# A nanobody against a hemerythrin-like domain

A phenylalanine on a loop between helices marks this site on a hemerythrin-like domain-containing protein from Bacteroidota. Every structure here, and every gain or loss in binding, is computed rather than measured.

Target: MKKLNQPPHSTFKNVNEDRRKFMKNGLFLSSFAGIAGLSLLSGCEDEAGEDVAPPEDLMREHGVLNRILLIYDTCRIHLYNGDSFNVSVLNNSANIIRNFIEDYHEKLEENYLFPRFENANVLTDLVGILRKQHLAGRNVTARIIQLANINSLTEEENARQMIELLQSFNNMYRPHEAREDTVLFPALRKIVSRNEFYALGEDFEKKERELFGQDGFEGIVEKVAALEKQLGIYDLSQFTPQILTD

Starting nanobody: QVQLQESGGGLVQPGSSLRLSCAASGFTFNRYAMHWVRQAPGKGPEWVSSINRNGDRTNYATSVKGRFSISRDNPSKTLYLQMNSLRPEDSAVYYCAASPAWIEDNDPSLFKYRGQGTQVTVSS

Here is the predicted structure of the unmutated complex.
Amino acid sequence: MKKLNQPPHSTFKNVNEDRRKFMKNGLFLSSFAGIAGLSLLSGCEDEAGEDVAPPEDLMREHGVLNRILLIYDTCRIHLYNGDSFNVSVLNNSANIIRNFIEDYHEKLEENYLFPRFENANVLTDLVGILRKQHLAGRNVTARIIQLANINSLTEEENARQMIELLQSFNNMYRPHEAREDTVLFPALRKIVSRNEFYALGEDFEKKERELFGQDGFEGIVEKVAALEKQLGIYDLSQFTPQILTD
Amino acid sequence: QVQLQESGGGLVQPGSSLRLSCAASGFTFNRYAMHWVRQAPGKGPEWVSSINRNGDRTNYATSVKGRFSISRDNPSKTLYLQMNSLRPEDSAVYYCAASPAWIEDNDPSLFKYRGQGTQVTVSS
């Protein structure tokens, strides 16, 4: 009678069950121990104000930046190779950088986050560099917007300048946001009280709603997705490495 | 100095064929899309045909599709238009034009370079 392949299937299932149990126990224990300890010590048990952490909001906005950095790389490669593409994608992407990243996200950092580090005398050298890079980035974005049209890019010198602008922008912002994500944002809890930490989160949500409405972040993500589709880079699976023998 | 020099025009009867040539110099030919544009007396410019930088994509105005064939030879920096089954309404000055290959548009107002033209007259 047909009894084949039982031992490999049983072994494979057991490995999967061990992973589920391990993840379940790790998540349950670490989350409960951390939160329960803090809540029990202070006597402040209201967790309703903990829906939005400031670093979490800032980091998801860096997700928007990262997707536009890919758009910039794609357009730069097209310009360099002489491949046709829809130039309006560059203009629209640069306006998202201006309006959502530079005029909103970076203003949150400059007005609320950076002063707290400066006042605490913590990471002030890093904050100083980040402030200079925000200014430099705004200057680069102004030049990108100026050149991001068909009439300008018909001139080969302007196309060459655009290649340099897009490369410079990406070369600065990749390490910039990585340092914010791994060093600056995690340190915020160490320099503000718990109440101040969650008050910042509420302030950031209020600013977002004021500038972009109820679906502000989701609306920006939809716009970025549309630009990626226009360039043919929305399908994530195309970025999976292909390993070729010979 | 950029130059586009058209040749091969003339006076022909309806149903005849002509082959236009355009010799290019002063720019990197294989980084440009190439175009044919025509202009009849008292009319605005009319886009006729385009070819991409490699020669593997071609487009035609509806009025000439199936009768005209665009081609290019990148080593010799030359653009061609084979015009078959010529009609009186094809009578015009034919211009060779160029736009950077990254520009995705056939609007004649966006072409960076244009030649002096060659006259094609199809008379009954």

Numbering is sequential along each chain, without an antibody scheme. Target Phe85 lies in the loop from Gly82 to Asn86, beside a mostly helical stretch from Ile150 to Ala159. The binder's CDR3 spans both, with CDR1 and CDR2 alongside. Each mutant is made from, and compared with, the incumbent, the best design so far.

## Polar contacts in CDR1 and CDR3

Bearing the Tyr32→Asp substitution, the binder is predicted to bind less strongly. In CDR1, Tyr32 rests against target Glu156 and hydrogen-bonds to it. Aspartate is shorter and may repel that glutamate, though the mutant cannot be placed reliably.

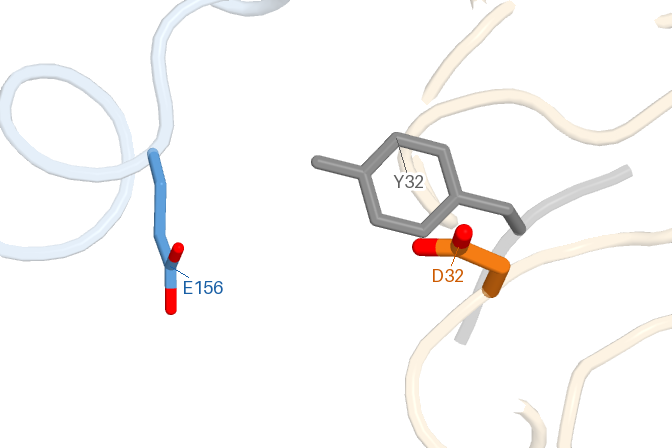
Tyr32→Asp beside target Glu156, with the old side chain gray, the new one orange and the target blue. In every panel, a dashed line is a polar contact in that particular model; the text follows the consensus of the predictions, so the two can differ.

In the Glu104→Leu mutant, predicted recognition is poorer than in the incumbent. Glu104 of CDR3 lies against target Ser84 and Phe85 and hydrogen-bonds to the backbone of Asn86. A leucine side chain cannot hydrogen-bond, a possible explanation, although the mutant's pose is uncertain.

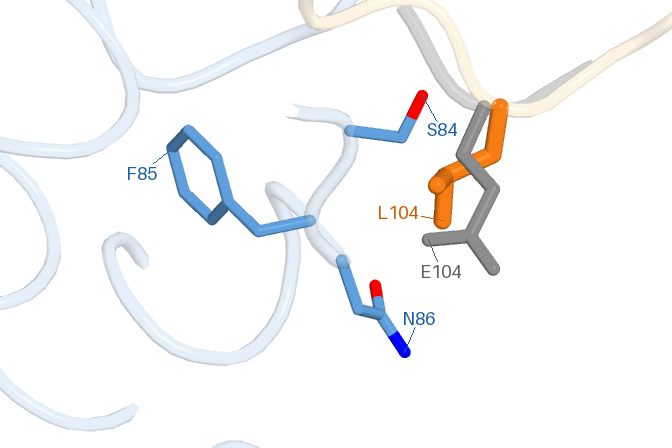
Glu104→Leu with target Ser84, Phe85 and Asn86.

## Around the target loop

The Trp102→Lys mutant is modelled as a worse binder. Trp102 of CDR3 nestles among target Leu79, Phe85, Glu156 and Ala159 and hydrogen-bonds to the backbone of Leu153. No dependable pose emerges with lysine, whose charge probably suits this largely nonpolar pocket poorly.

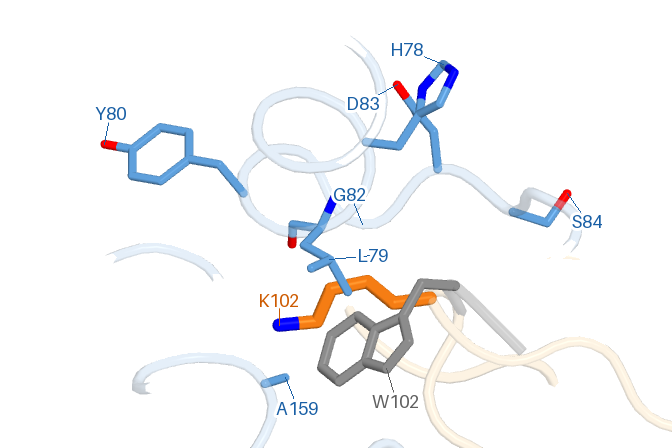
Trp102→Lys, laid onto the earlier pose, with target Leu79, Gly82 and Ala159.

Arg53→Asp pushes predicted binding downward. In CDR2, Arg53 hydrogen-bonds to the backbone of target Asn81 and touches Gly82. Aspartate lacks both its reach and its donor groups, which may explain why the mutant finds no convincing placement.

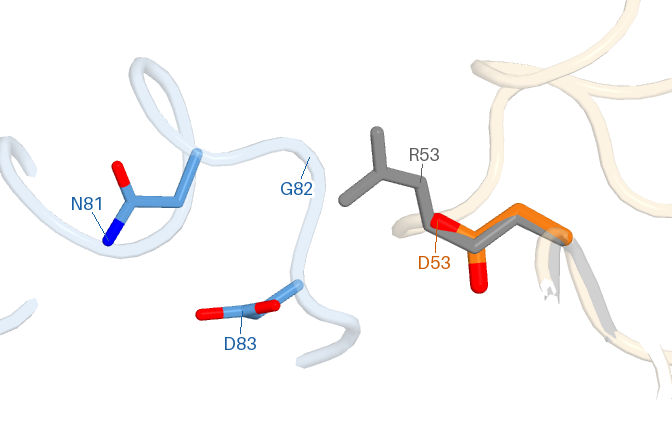
Arg53→Asp, laid onto the earlier pose, with target Asn81, Gly82 and Asp83.

With Arg53→Tyr, the binder is expected to bind less strongly, and its pose is again uncertain. Since a large neutral residue also falls short, negative charge cannot be the whole story. A long, flexible donor may best reach the target backbone here.

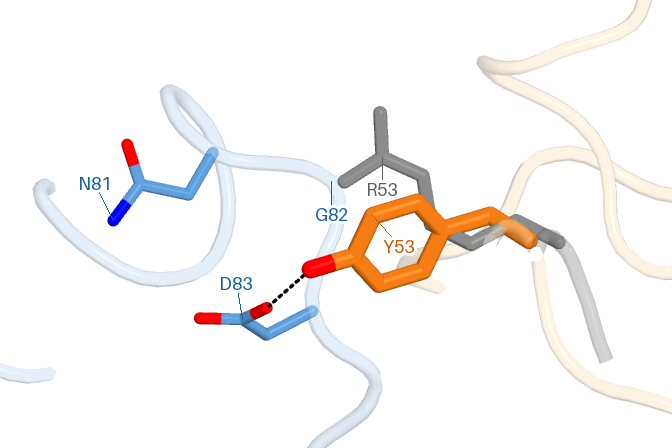
Arg53→Tyr with target Asn81, Gly82 and Asp83.

## CDR3 between loop and helix

In the Trp102→Tyr mutant, predicted recognition is greatly improved, and it becomes the incumbent. Tyrosine keeps the contacts with target Leu79, Phe85 and Ala159 and the hydrogen bond to Leu153. It leaves Glu156, packs against Gly82 and Leu153, and forms a main-chain hydrogen bond with Phe85. The smaller ring may let the backbones draw together. Elsewhere, binder Arg31 gains a bond to the backbone of target Asn81, while binder Glu104 loses touch with Ser84.

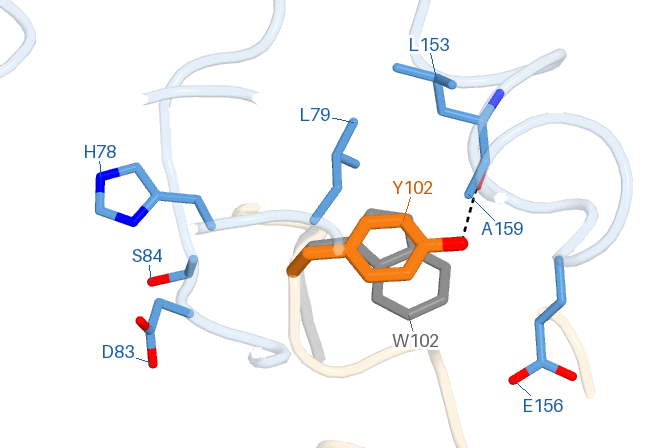
Trp102→Tyr with target Leu79, Leu153, Glu156 and Ala159.

The Ile103→Val mutant is computed to be a far worse binder. Ile103 sits against target Ile150 and Leu153, and valine gives no trustworthy pose. Only a methylene group is lost, suggesting that this hydrophobic patch needs close filling.

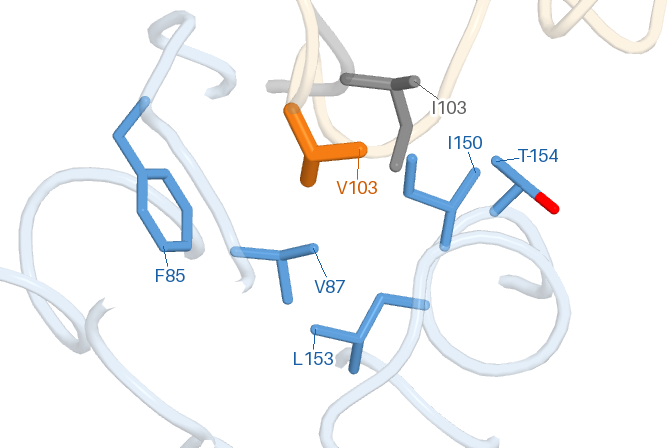
Ile103→Val with target Phe85, Ile150 and Leu153.

Together, Tyr102→Trp, Glu104→Leu and Leu110→Val push predicted binding downward. Tryptophan regains target Glu156 but gives up packing against Gly82, Phe85 and Leu153. Leu104 touches target Ser84 and Phe85, and Val110 still meets Ile150. The first two substitutions each go in a direction already disfavored alone, but no individual share can be assigned here.

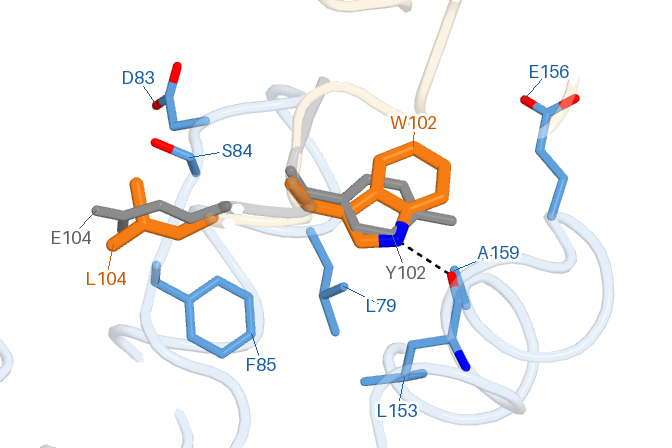
Tyr102→Trp and Glu104→Leu with target Leu79, Ser84, Phe85 and Leu153.

## Along the helical stretch

Bearing Ser99→Ile, the binder is predicted to bind more strongly, and the substitution is carried forward. Ser99 of CDR3 has no lasting target contact, and isoleucine only grazes target Ile150 and Thr154. Binder Ile103, however, now reaches Thr154, and binder Glu104 forms a main-chain hydrogen bond with target Phe85. The benefit may be indirect, with the branched side chain steadying CDR3.

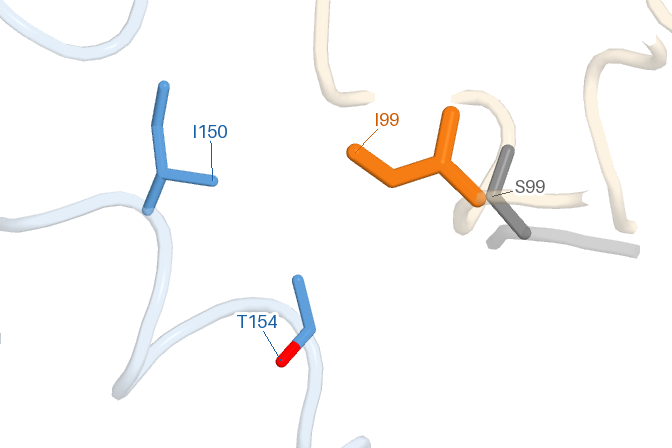
Ser99→Ile with target Ile150 and Thr154.

In the Tyr32→Asn mutant, modelled recognition is poorer. The hydrogen bond and packing with target Glu156 disappear, as do the bonds from binder Glu104 and Lys112 to the target backbone. Asparagine is neutral, so the loss of tyrosine's reach and ring is a likelier common cause at this position than repulsion.

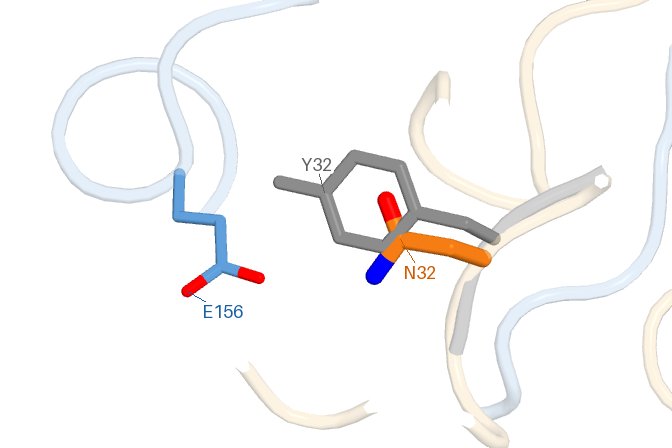
Tyr32→Asn with target Glu156.

## CDR3 and its surroundings

The mutant combining Thr58→Lys, Tyr102→Trp and Leu110→His is predicted to be a better binder and becomes the incumbent. Position 58 in CDR2 makes no persistent target contact before or after. His110 meets target Ile150 as leucine does, and tryptophan trades packing against Leu153 for Glu156. These contacts do not explain the gain, and no single substitution can take the credit.

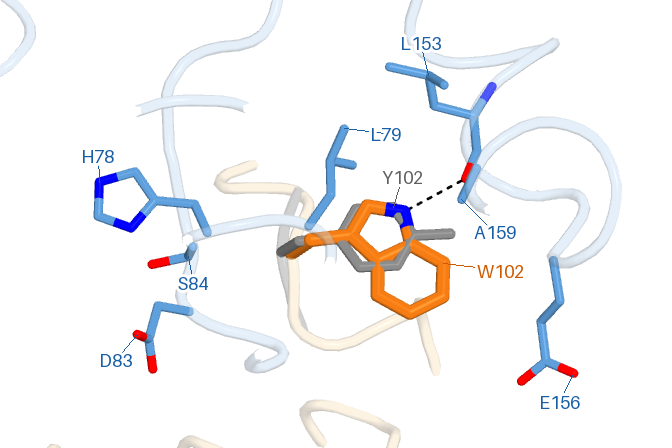
Tyr102→Trp with target Leu79, Leu153, Glu156 and Ala159.

Pro100→Ala leaves predicted binding about where it is, so the incumbent keeps proline. Either residue rests against target Thr154, suggesting that the ring is dispensable. Binder Arg31 gains a salt bridge to target Glu156 while binder Lys112 loses its hydrogen bond to Thr154, changes that may offset each other.

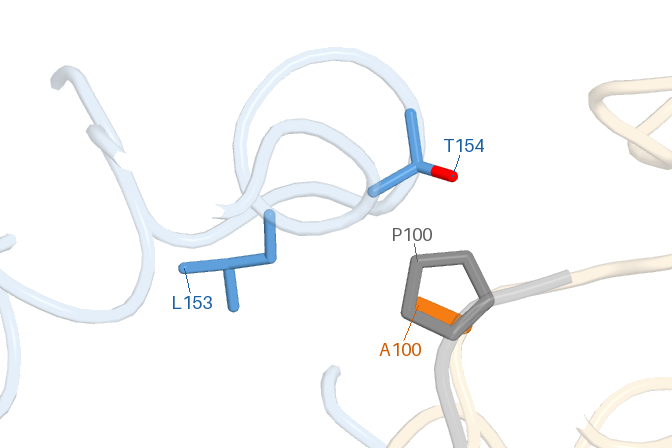
Pro100→Ala with target Leu153 and Thr154.

With Glu104→Thr, the binder is expected to bind less strongly. Glutamate lies along target Ser84 and Phe85, with a main-chain bond to the latter. Threonine merely brushes them and loses that bond, and binder Trp102 loses contact with Gly82. Both threonine and leucine are branched, so a longer, flexible polar side chain may follow this loop better.

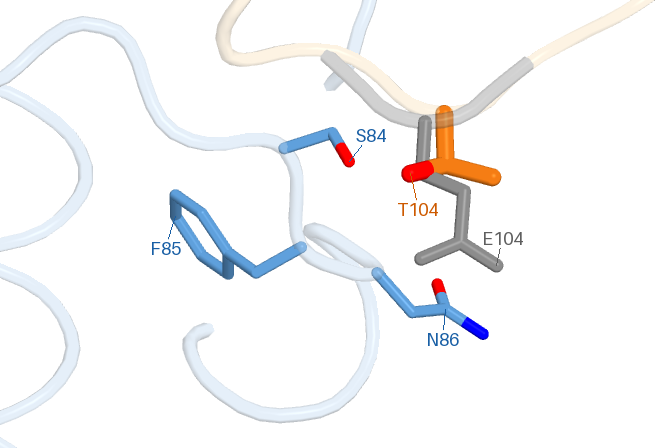
Glu104→Thr with target Ser84, Phe85 and Asn86.

When Trp102→Tyr is made in this background, predicted recognition improves, giving a new incumbent. Packing shifts from target Glu156 to Leu153, while the hydrogen bonds to the backbones of Phe85 and Leu153 persist. Since tryptophan also makes those bonds here, tyrosine's advantage probably lies in its fit against Leu153. By implication, the earlier gain comes from Lys58, His110 or both.

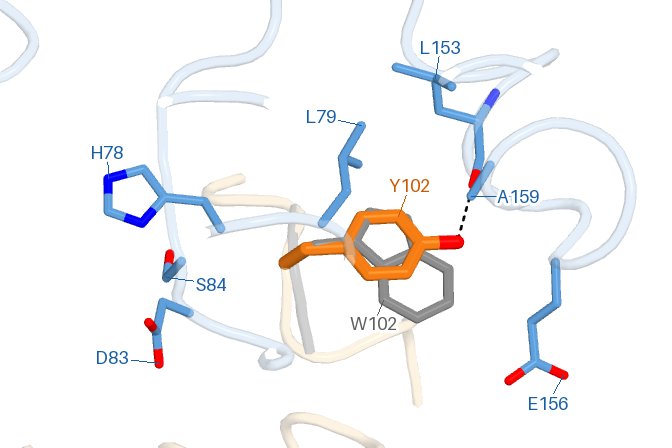
Trp102→Tyr with target Leu79, Leu153, Glu156 and Ala159.

## The interface as a whole

The best design carries Thr58→Lys, Ser99→Ile, Trp102→Tyr and Leu110→His. It is predicted to bind far better than the start, with a confidently modelled interface.

Final nanobody: QVQLQESGGGLVQPGSSLRLSCAASGFTFNRYAMHWVRQAPGKGPEWVSSINRNGDRKNYATSVKGRFSISRDNPSKTLYLQMNSLRPEDSAVYYCAAIPAYIEDNDPSHFKYRGQGTQVTVSS

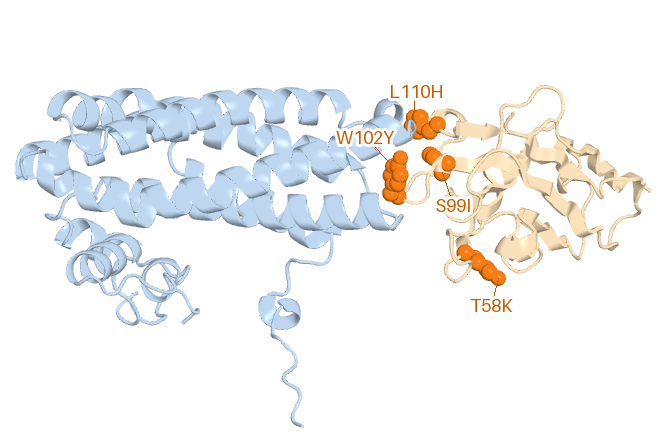
The final complex, with the target pale blue, the binder pale orange and side chains that differ from the start as orange spheres.

The predictions favor a CDR3 that pairs its backbone with target Phe85 and fills the neighboring nonpolar surface. That means an aromatic residue at binder position 102, preferably tyrosine, with isoleucine at 103 and glutamate at 104. Isoleucine is preferred to serine at 99, and position 100 accepts proline or alanine. Lys58 and His110 are supported only as a pair.

Around this core, the models favor binder Tyr32 against target Glu156 and binder Arg53 at the backbone of target Asn81. Binder Arg31 and Lys112 add polar contacts, untested by substitution. The changes to avoid are short polar residues at 32, aspartate or tyrosine at 53, lysine at 102, valine at 103, and leucine or threonine at 104.